# Nanobody design against small ribosomal subunit protein bS6m

The target is small ribosomal subunit protein bS6m from Phaeosphaeria nodorum.

Target sequence: MLYEMIGVVRPGRLSEVKEIAKTAGNIILSQQGVVRGYSNWGTFLLPKPAKKLQSTHHYGHHFIMRFDASARAQHALRRTMSLDPRLIRYSVVKMGEKFEHIKDVPGVAKFR

Starting nanobody, numbered sequentially along the chain: EVQLVESGGGLVQAGGSLRLSCVASGITISGDTLAWYRQPPGNERDWVATIDDDATAYADSVKGRFTVSRDNAKNTLYLQMNSLEPEDTATYYCWDFNAEIWGQGTLVTVSS

Co-folded model of the target and the binder:
């Protein structure tokens, strides 16, 4: 099953983005999934401000992880991500399971 | 009055262990999402661990060495810290996401 995780991390500390992305990937690998790659979209204005730790965030650092995993593995991912307060928003979207028309993503992770 | 009070910090050699406590008064922590943070000298406050019911998550730097737990009957949050390293030196704070309140902090110093 192909999924896409979109993570929105509080801005200003690239090391936190890298750590969260690594943790997300390790959860998938530990559940015998496959990480296809990461995309680093950088910091963007949020459609709605997010409040965390008595602070309001108007911007978030967006990253994408594409992966293949069981439904159980992606649920494990969601459970852990919901407990990490550095991740101010996230979503996991099921991309597709039939016909396999989704082209392979290049296997190169890019963090700048 | 609502308070979180940390204790259990001190000086310990590398490889040693400490257990931190965070006692809540004026609120009941049962059902709350709770976390430990730490602030190394001259640095920003970093997330360490979160607990929500029996679900937990940890920052990569402490995973496998630290265990967060709570005792609802004693209204207390714990952090068991094993295999301590000099990089763990920091003031440790507890945080209640529901009450939006910090503790006062307890200093942990790990010598090599």
């Amino acid at each position: 099953m192909l999924y896409e995780m979109i993570g929105v991390v509080r801005p200003g500390r690239l090391s936190e983005v890298k750590e969260i992305a690594k943790t997300a990937g390790n959860i998938i690998l530990s559940q015998q999934g496959v990480v296809r790659g990461y995309s680093n979209w950088g910091t963007f204005l949020l459609p709605k401000p997010a409040k965390k730790l008595q602070s309001t965030h108007h911007y978030g650092h967006h990253f994408i992880m594409r992966f293949d995993a069981s439904a159980r593995a992606q649920h494990a991912l969601r459970r852990t991500m919901s407990l990490d307060p550095r991740l101010i928003r996230y979503s996991v979207v099921k991309m597709g399971e039939k016909f396999e028309h989704i082209k392979d993503v290049p296997g190169v992770a890019k963090f700048r | 009055e609502v308070q979180l009070v940390e204790s259990g910090g001190g000086l310990v050699q590398a490889g040693g262990s400490l257990r931190l406590s965070c006692v809540a008064s004026g609120i009941t922590i049962s059902g709350d999402t709770l976390a430990w943070y730490r602030q190394p000298p001259g640095n920003e406050r970093d997330w360490v661990a979160t607990i929500d019911d029996d679900a937990t998550a940890y920052a990569d730097s402490v995973k496998g060495r630290f265990t967060v737990s709570r005792d609802n009957a004693k209204n207390t949050l714990y952090l068991q810290m094993n295999s301590l390293e000099p990089e763990d030196t920091a003031t440790y704070y507890c945080w209640d996401f529901n009450a939006e309140i910090w503790g006062q902090g307890t200093l942990v110093t790990v010598s090599s």

All structures here are predictions, and the binding outcomes are computed from them rather than measured.

## 1. E100->D

E100->D in CDR3 is predicted to bind far more weakly than the starting design. E100 forms a salt bridge with target K51 and a backbone hydrogen bond to target Q54, but the mutant has no reliable docked arrangement. Aspartate keeps the charge, so its shorter reach may be the problem.

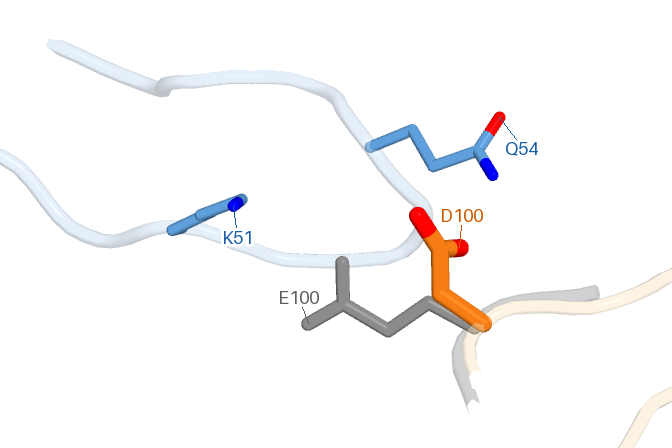
E100->D overlaid on the parent's pose near target K51 and Q54, with the old side chain gray, the new one orange and target residues blue. In every panel, a dashed line is a polar contact in that particular model; the description keeps to bonds found in a majority of the models.

## 2. A57->P/E100->D

With A57->P/E100->D, predicted affinity falls sharply. A57 in CDR2 rests against target L83, and the mutant cannot be placed with confidence. Proline could strain the backbone, but E100->D already has this effect alone.

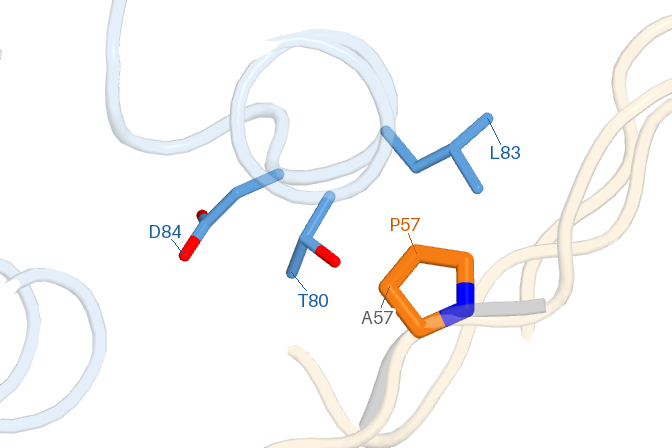
A57->P overlaid on the parent's pose beside target T80, L83 and D84.

## 3. F97->E/E100->M

F97->E/E100->M ranks far lower, and its docking is uncertain. F97 in CDR3 lies against target L53 and P85, a nonpolar surface that probably suits a carboxylate poorly. Methionine also cannot form the salt bridge to target K51, so either replacement could be responsible.

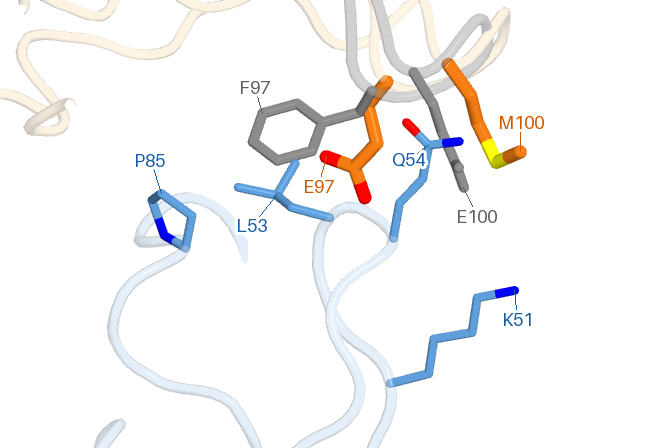
F97->E and E100->M with target K51, L53, Q54 and P85.

## 4. A55->Y/T56->K/E100->K

A55->Y/T56->K/E100->K is computed to be strongly unfavorable, with no dependable binding mode. In CDR2, A55 only grazes target R79 and L83, and T56 grazes the same leucine. Added bulk may crowd this edge, while K100 could repel target K51.

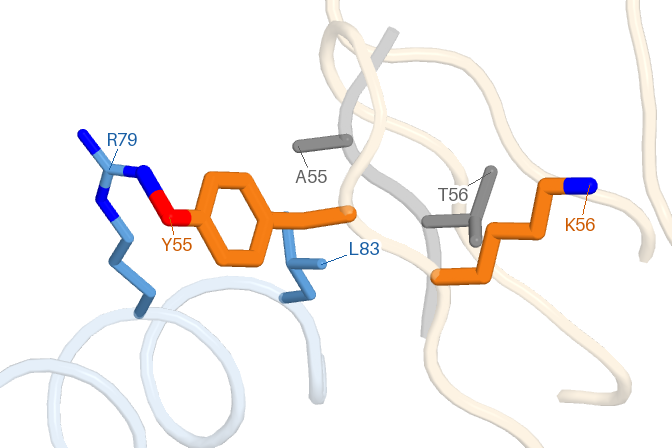
A55->Y and T56->K near target R79 and L83.

## 5. A59->R

A59->R in CDR2 is predicted to bind more tightly. The alanine makes only slight contact with target E19, whereas the arginine sits near target R86. That pairing of like charges does not explain the gain. This mutant becomes the parent sequence.

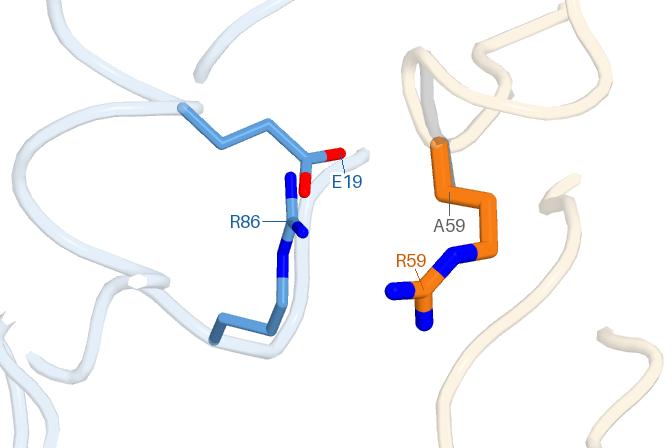
A59->R with target E19 and R86.

## 6. T50->Y/T56->Y

Predicted affinity drops steeply for T50->Y/T56->Y. T50 in CDR2 sits against target L83 and hydrogen bonds to its backbone, while T56 is peripheral. The mutant lacks a trustworthy pose, perhaps because tyrosine is too large to preserve that close approach at 50.

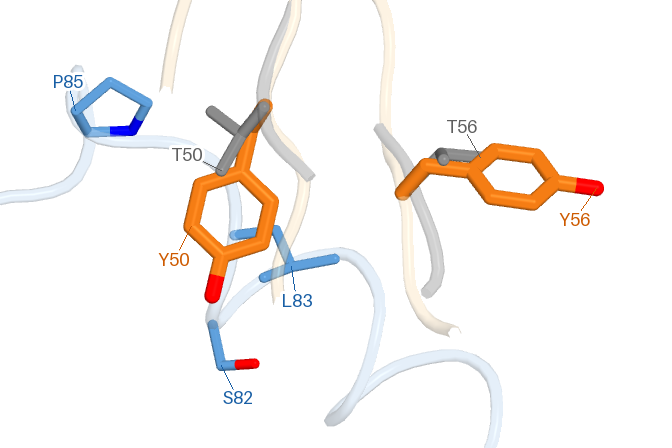
T50->Y and T56->Y overlaid on the parent's pose near target S82, L83 and P85.

## 7. D52->G/R59->Q/F97->M

D52->G/R59->Q/F97->M is predicted to bind much worse. G52 in CDR2 skims target L83 as the aspartate does, and Q59 brushes target E19 and R86. M97 loses the phenylalanine's hold on target L53 and P85.

Elsewhere, binder D54 gains a salt bridge to target R79, binder K63 a hydrogen bond to target T23, and binder W102 contact with target Q54. These apparently cannot offset the loss of the aromatic ring, the arginine or both.

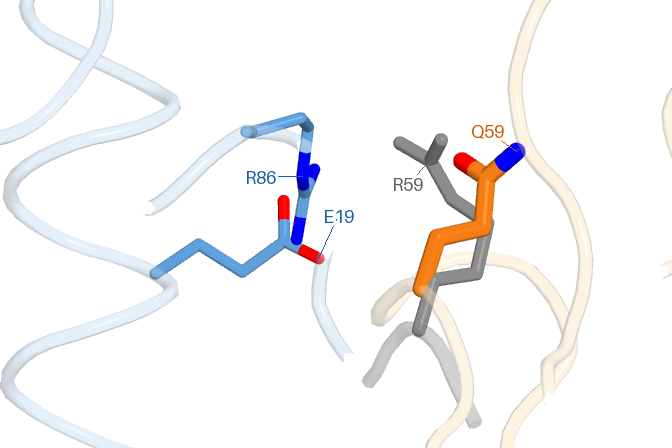
R59->Q with target E19 and R86.

## 8. T50->S/R59->Y/E100->Q

T50->S/R59->Y/E100->Q ranks lower than the parent sequence. S50 preserves both the packing and the backbone hydrogen bond at target L83, and Y59 lies against target R86. Q100 hydrogen bonds to target Q54, which E100 only brushes in this parent.

Binder D46, D52 and K63 gain contacts with target R10, L83 and T23, respectively. However, binder E44 loses its salt bridge to target R13, D60 its backbone hydrogen bond to target E19, and W95 its packing against target L53. Those losses may outweigh the gains.

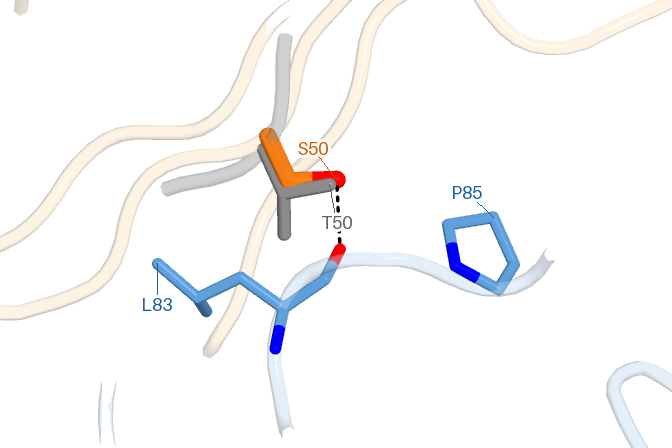
T50->S beside target L83 and P85.

## 9. T56->L/F97->I

T56->L/F97->I is computed to be highly unfavorable and yields no convincing complex. T56 has little contact to lose, which casts suspicion on position 97. Isoleucine is nonpolar but may not cover target L53 and P85 as a flat ring does.

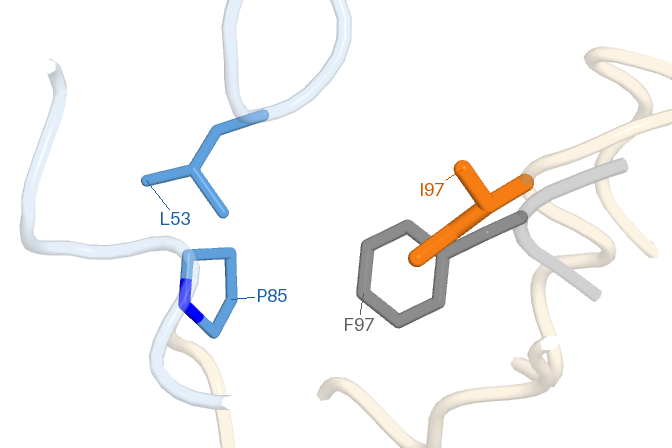
F97->I with target L53 and P85.

## 10. D52->A/A57->P/F97->I

For D52->A/A57->P/F97->I, predicted binding is far weaker and the placement unreliable. D52 only skims target L83, but A57 rests against it and F97 covers target L53 and P85. Two nonpolar contact sites change together, so the cause cannot be isolated.

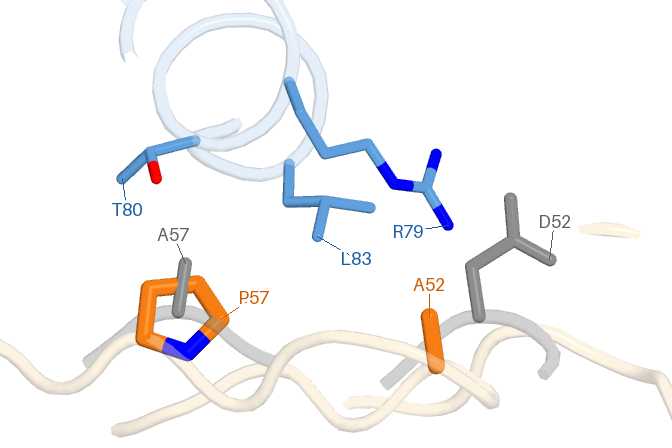
D52->A and A57->P near target R79, T80 and L83.

## 11. T50->I/A55->F/E100->M

T50->I/A55->F/E100->M ranks much lower, without a credible docked structure. In the parent sequence, A55 and E100 make only glancing contact with target L83 and Q54, respectively. Isoleucine removes the hydroxyl at 50, a plausible cost given the hydrogen bond to the backbone of target L83.

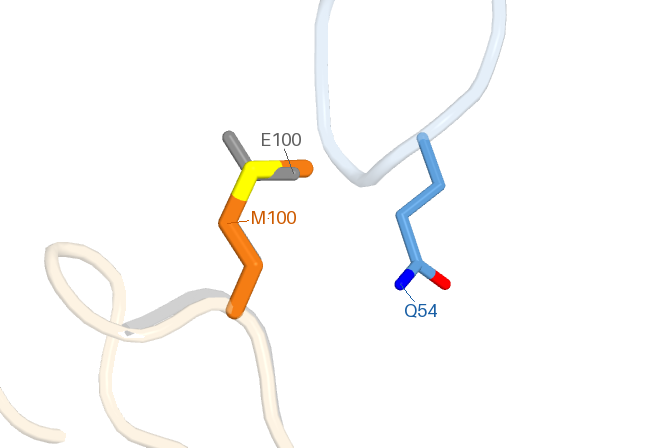
E100->M overlaid on the parent's pose near target Q54.

## 12. F97->Y/E100->D

F97->Y/E100->D brings a large fall in predicted affinity, and the docking is unresolved. Tyrosine adds a hydroxyl to the ring that meets target L53 and P85. Since E100->D alone is very unfavorable in the starting design, this says little about tyrosine itself.

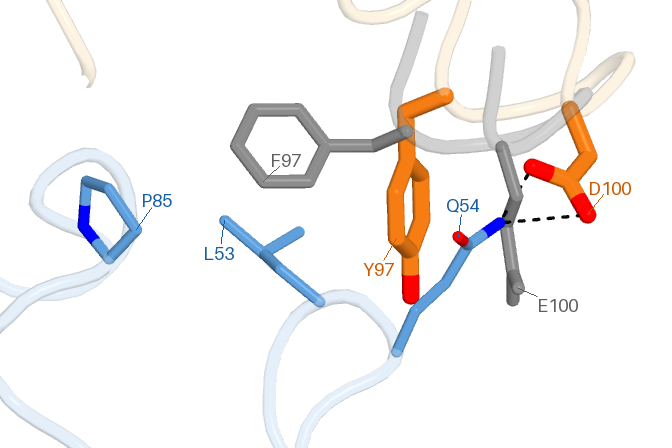
F97->Y and E100->D with target L53, Q54 and P85.

## 13. T50->S/A55->V/Y58->D

T50->S/A55->V/Y58->D, all in CDR2, is predicted to bind better. S50 keeps the threonine's interactions with target L83, while V55 turns a glancing contact into packing against target R79 and L83. D58 brushes target E19, where the tyrosine has no consistent contact.

Binder D46 and D54 gain salt bridges to target R10 and R79, respectively, and binder D52 settles against target L83, although binder W95 loses its packing with target Q54. A snugger fit around the leucine may explain the improvement, but no replacement can be credited separately. All three pass into the parent sequence.

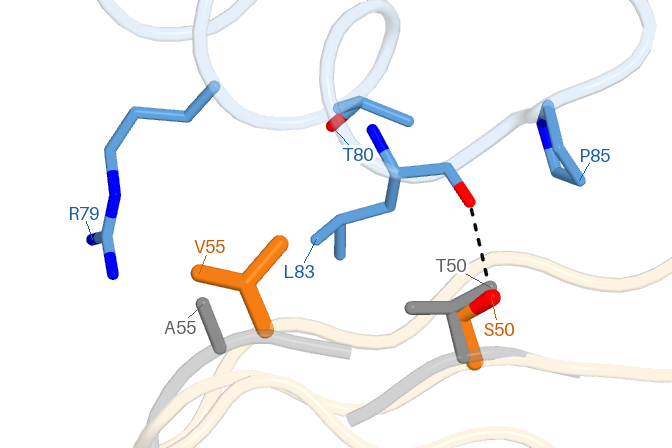
T50->S and A55->V with target R79, T80, L83 and P85.

## 14. D52->T/R59->G

D52->T/R59->G is predicted to bind far more weakly, with no well-defined pose. In the parent sequence, D52 rests against target L83 and R59 is near target R10 and R86. Glycine discards the arginine that is favorable in mutant 5 and may loosen the backbone, though T52 could also contribute.

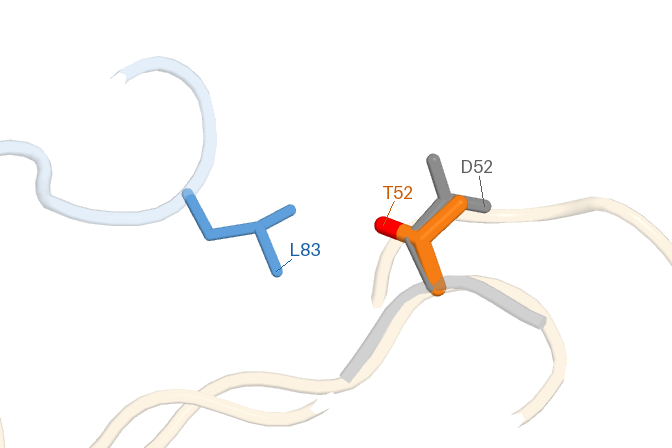
D52->T overlaid on the parent's pose beside target L83.

## 15. T56->D/R59->H

T56->D/R59->H is computed to be very unfavorable, and its orientation on the target is uncertain. T56 only skims target T80 and L83. Histidine should ease any repulsion from target R10 and R86, so the result hints that arginine's length or charge is useful, unless the aspartate at 56 is responsible.

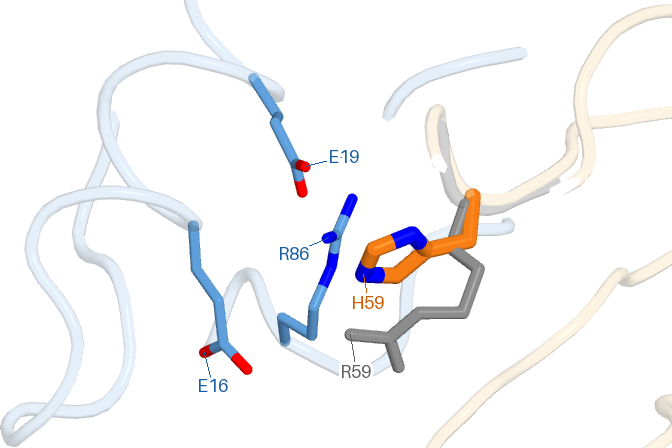
R59->H with target E16, E19 and R86.

## 16. D52->H/A57->H

Predicted affinity rises with D52->H/A57->H. Where A57 packs only against target L83, H57 reaches target T23, T80, L83 and D84 and hydrogen bonds to that aspartate. H52 has less contact with the leucine than D52 does.

Binder R59 gains a salt bridge to target E16, while binder D54 loses its bridge to target R79. A ring that both fills space and hydrogen bonds makes H57 the likelier contributor, though it is not tested alone. Both replacements join the parent sequence.

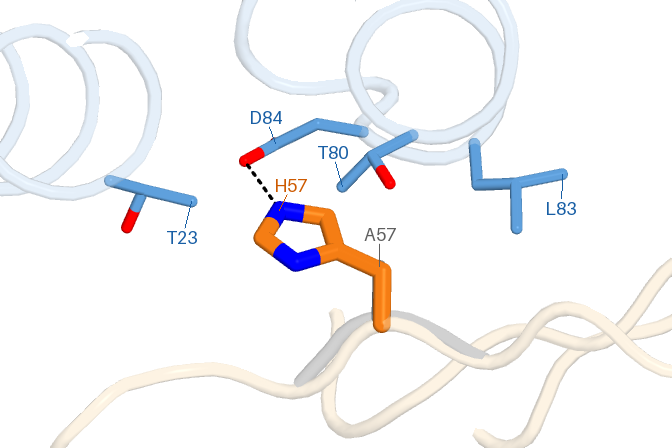
A57->H with target T23, T80, L83 and D84.

## 17. T56->V

T56->V leaves predicted affinity essentially unchanged. Both similarly shaped side chains merely graze target L83, suggesting that the hydroxyl matters little. The parent sequence keeps T56.

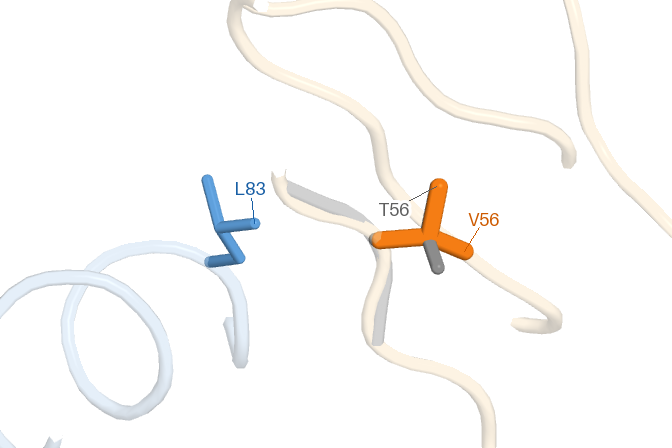
T56->V beside target L83.

## What the predictions favor

The best design is mutant 16, carrying T50->S/D52->H/A55->V/A57->H/Y58->D/A59->R. It is predicted to bind far better than the starting design, with moderate confidence in the modelled interface.

Final sequence: EVQLVESGGGLVQAGGSLRLSCVASGITISGDTLAWYRQPPGNERDWVASIHDDVTHDRDSVKGRFTVSRDNAKNTLYLQMNSLEPEDTATYYCWDFNAEIWGQGTLVTVSS

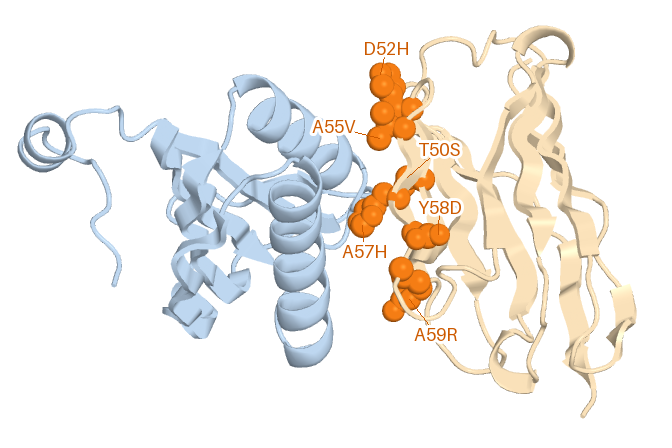
The final complex, with the target pale blue, the binder pale orange and side chains that differ from the start as orange spheres.

The predictions favor a close CDR2 fit around target L83. That means a small hydroxyl side chain at binder position 50 for the backbone hydrogen bond, a compact nonpolar one such as valine at 55, and histidine at 57 to reach target D84. Position 56 accepts threonine or valine.

Aromatic binder residues carry the neighboring surface. Framework W47 covers target D84, P85 and R86, framework Y37 meets target L53, W95 lies against target L53 and Q54, and F97 rests on target P85. Charged binder residues complete the interface, with D46 pairing with target R10 and R13, R59 with target E16, and D60 with target K22.

The clearest replacement to avoid is E100->D. Every mutant that replaces F97, R59 or E100 ranks lower, as do those with larger side chains at 50, aromatics at 55 or proline at 57. Most of these combine several replacements, so they warrant caution without establishing a rule for any one position.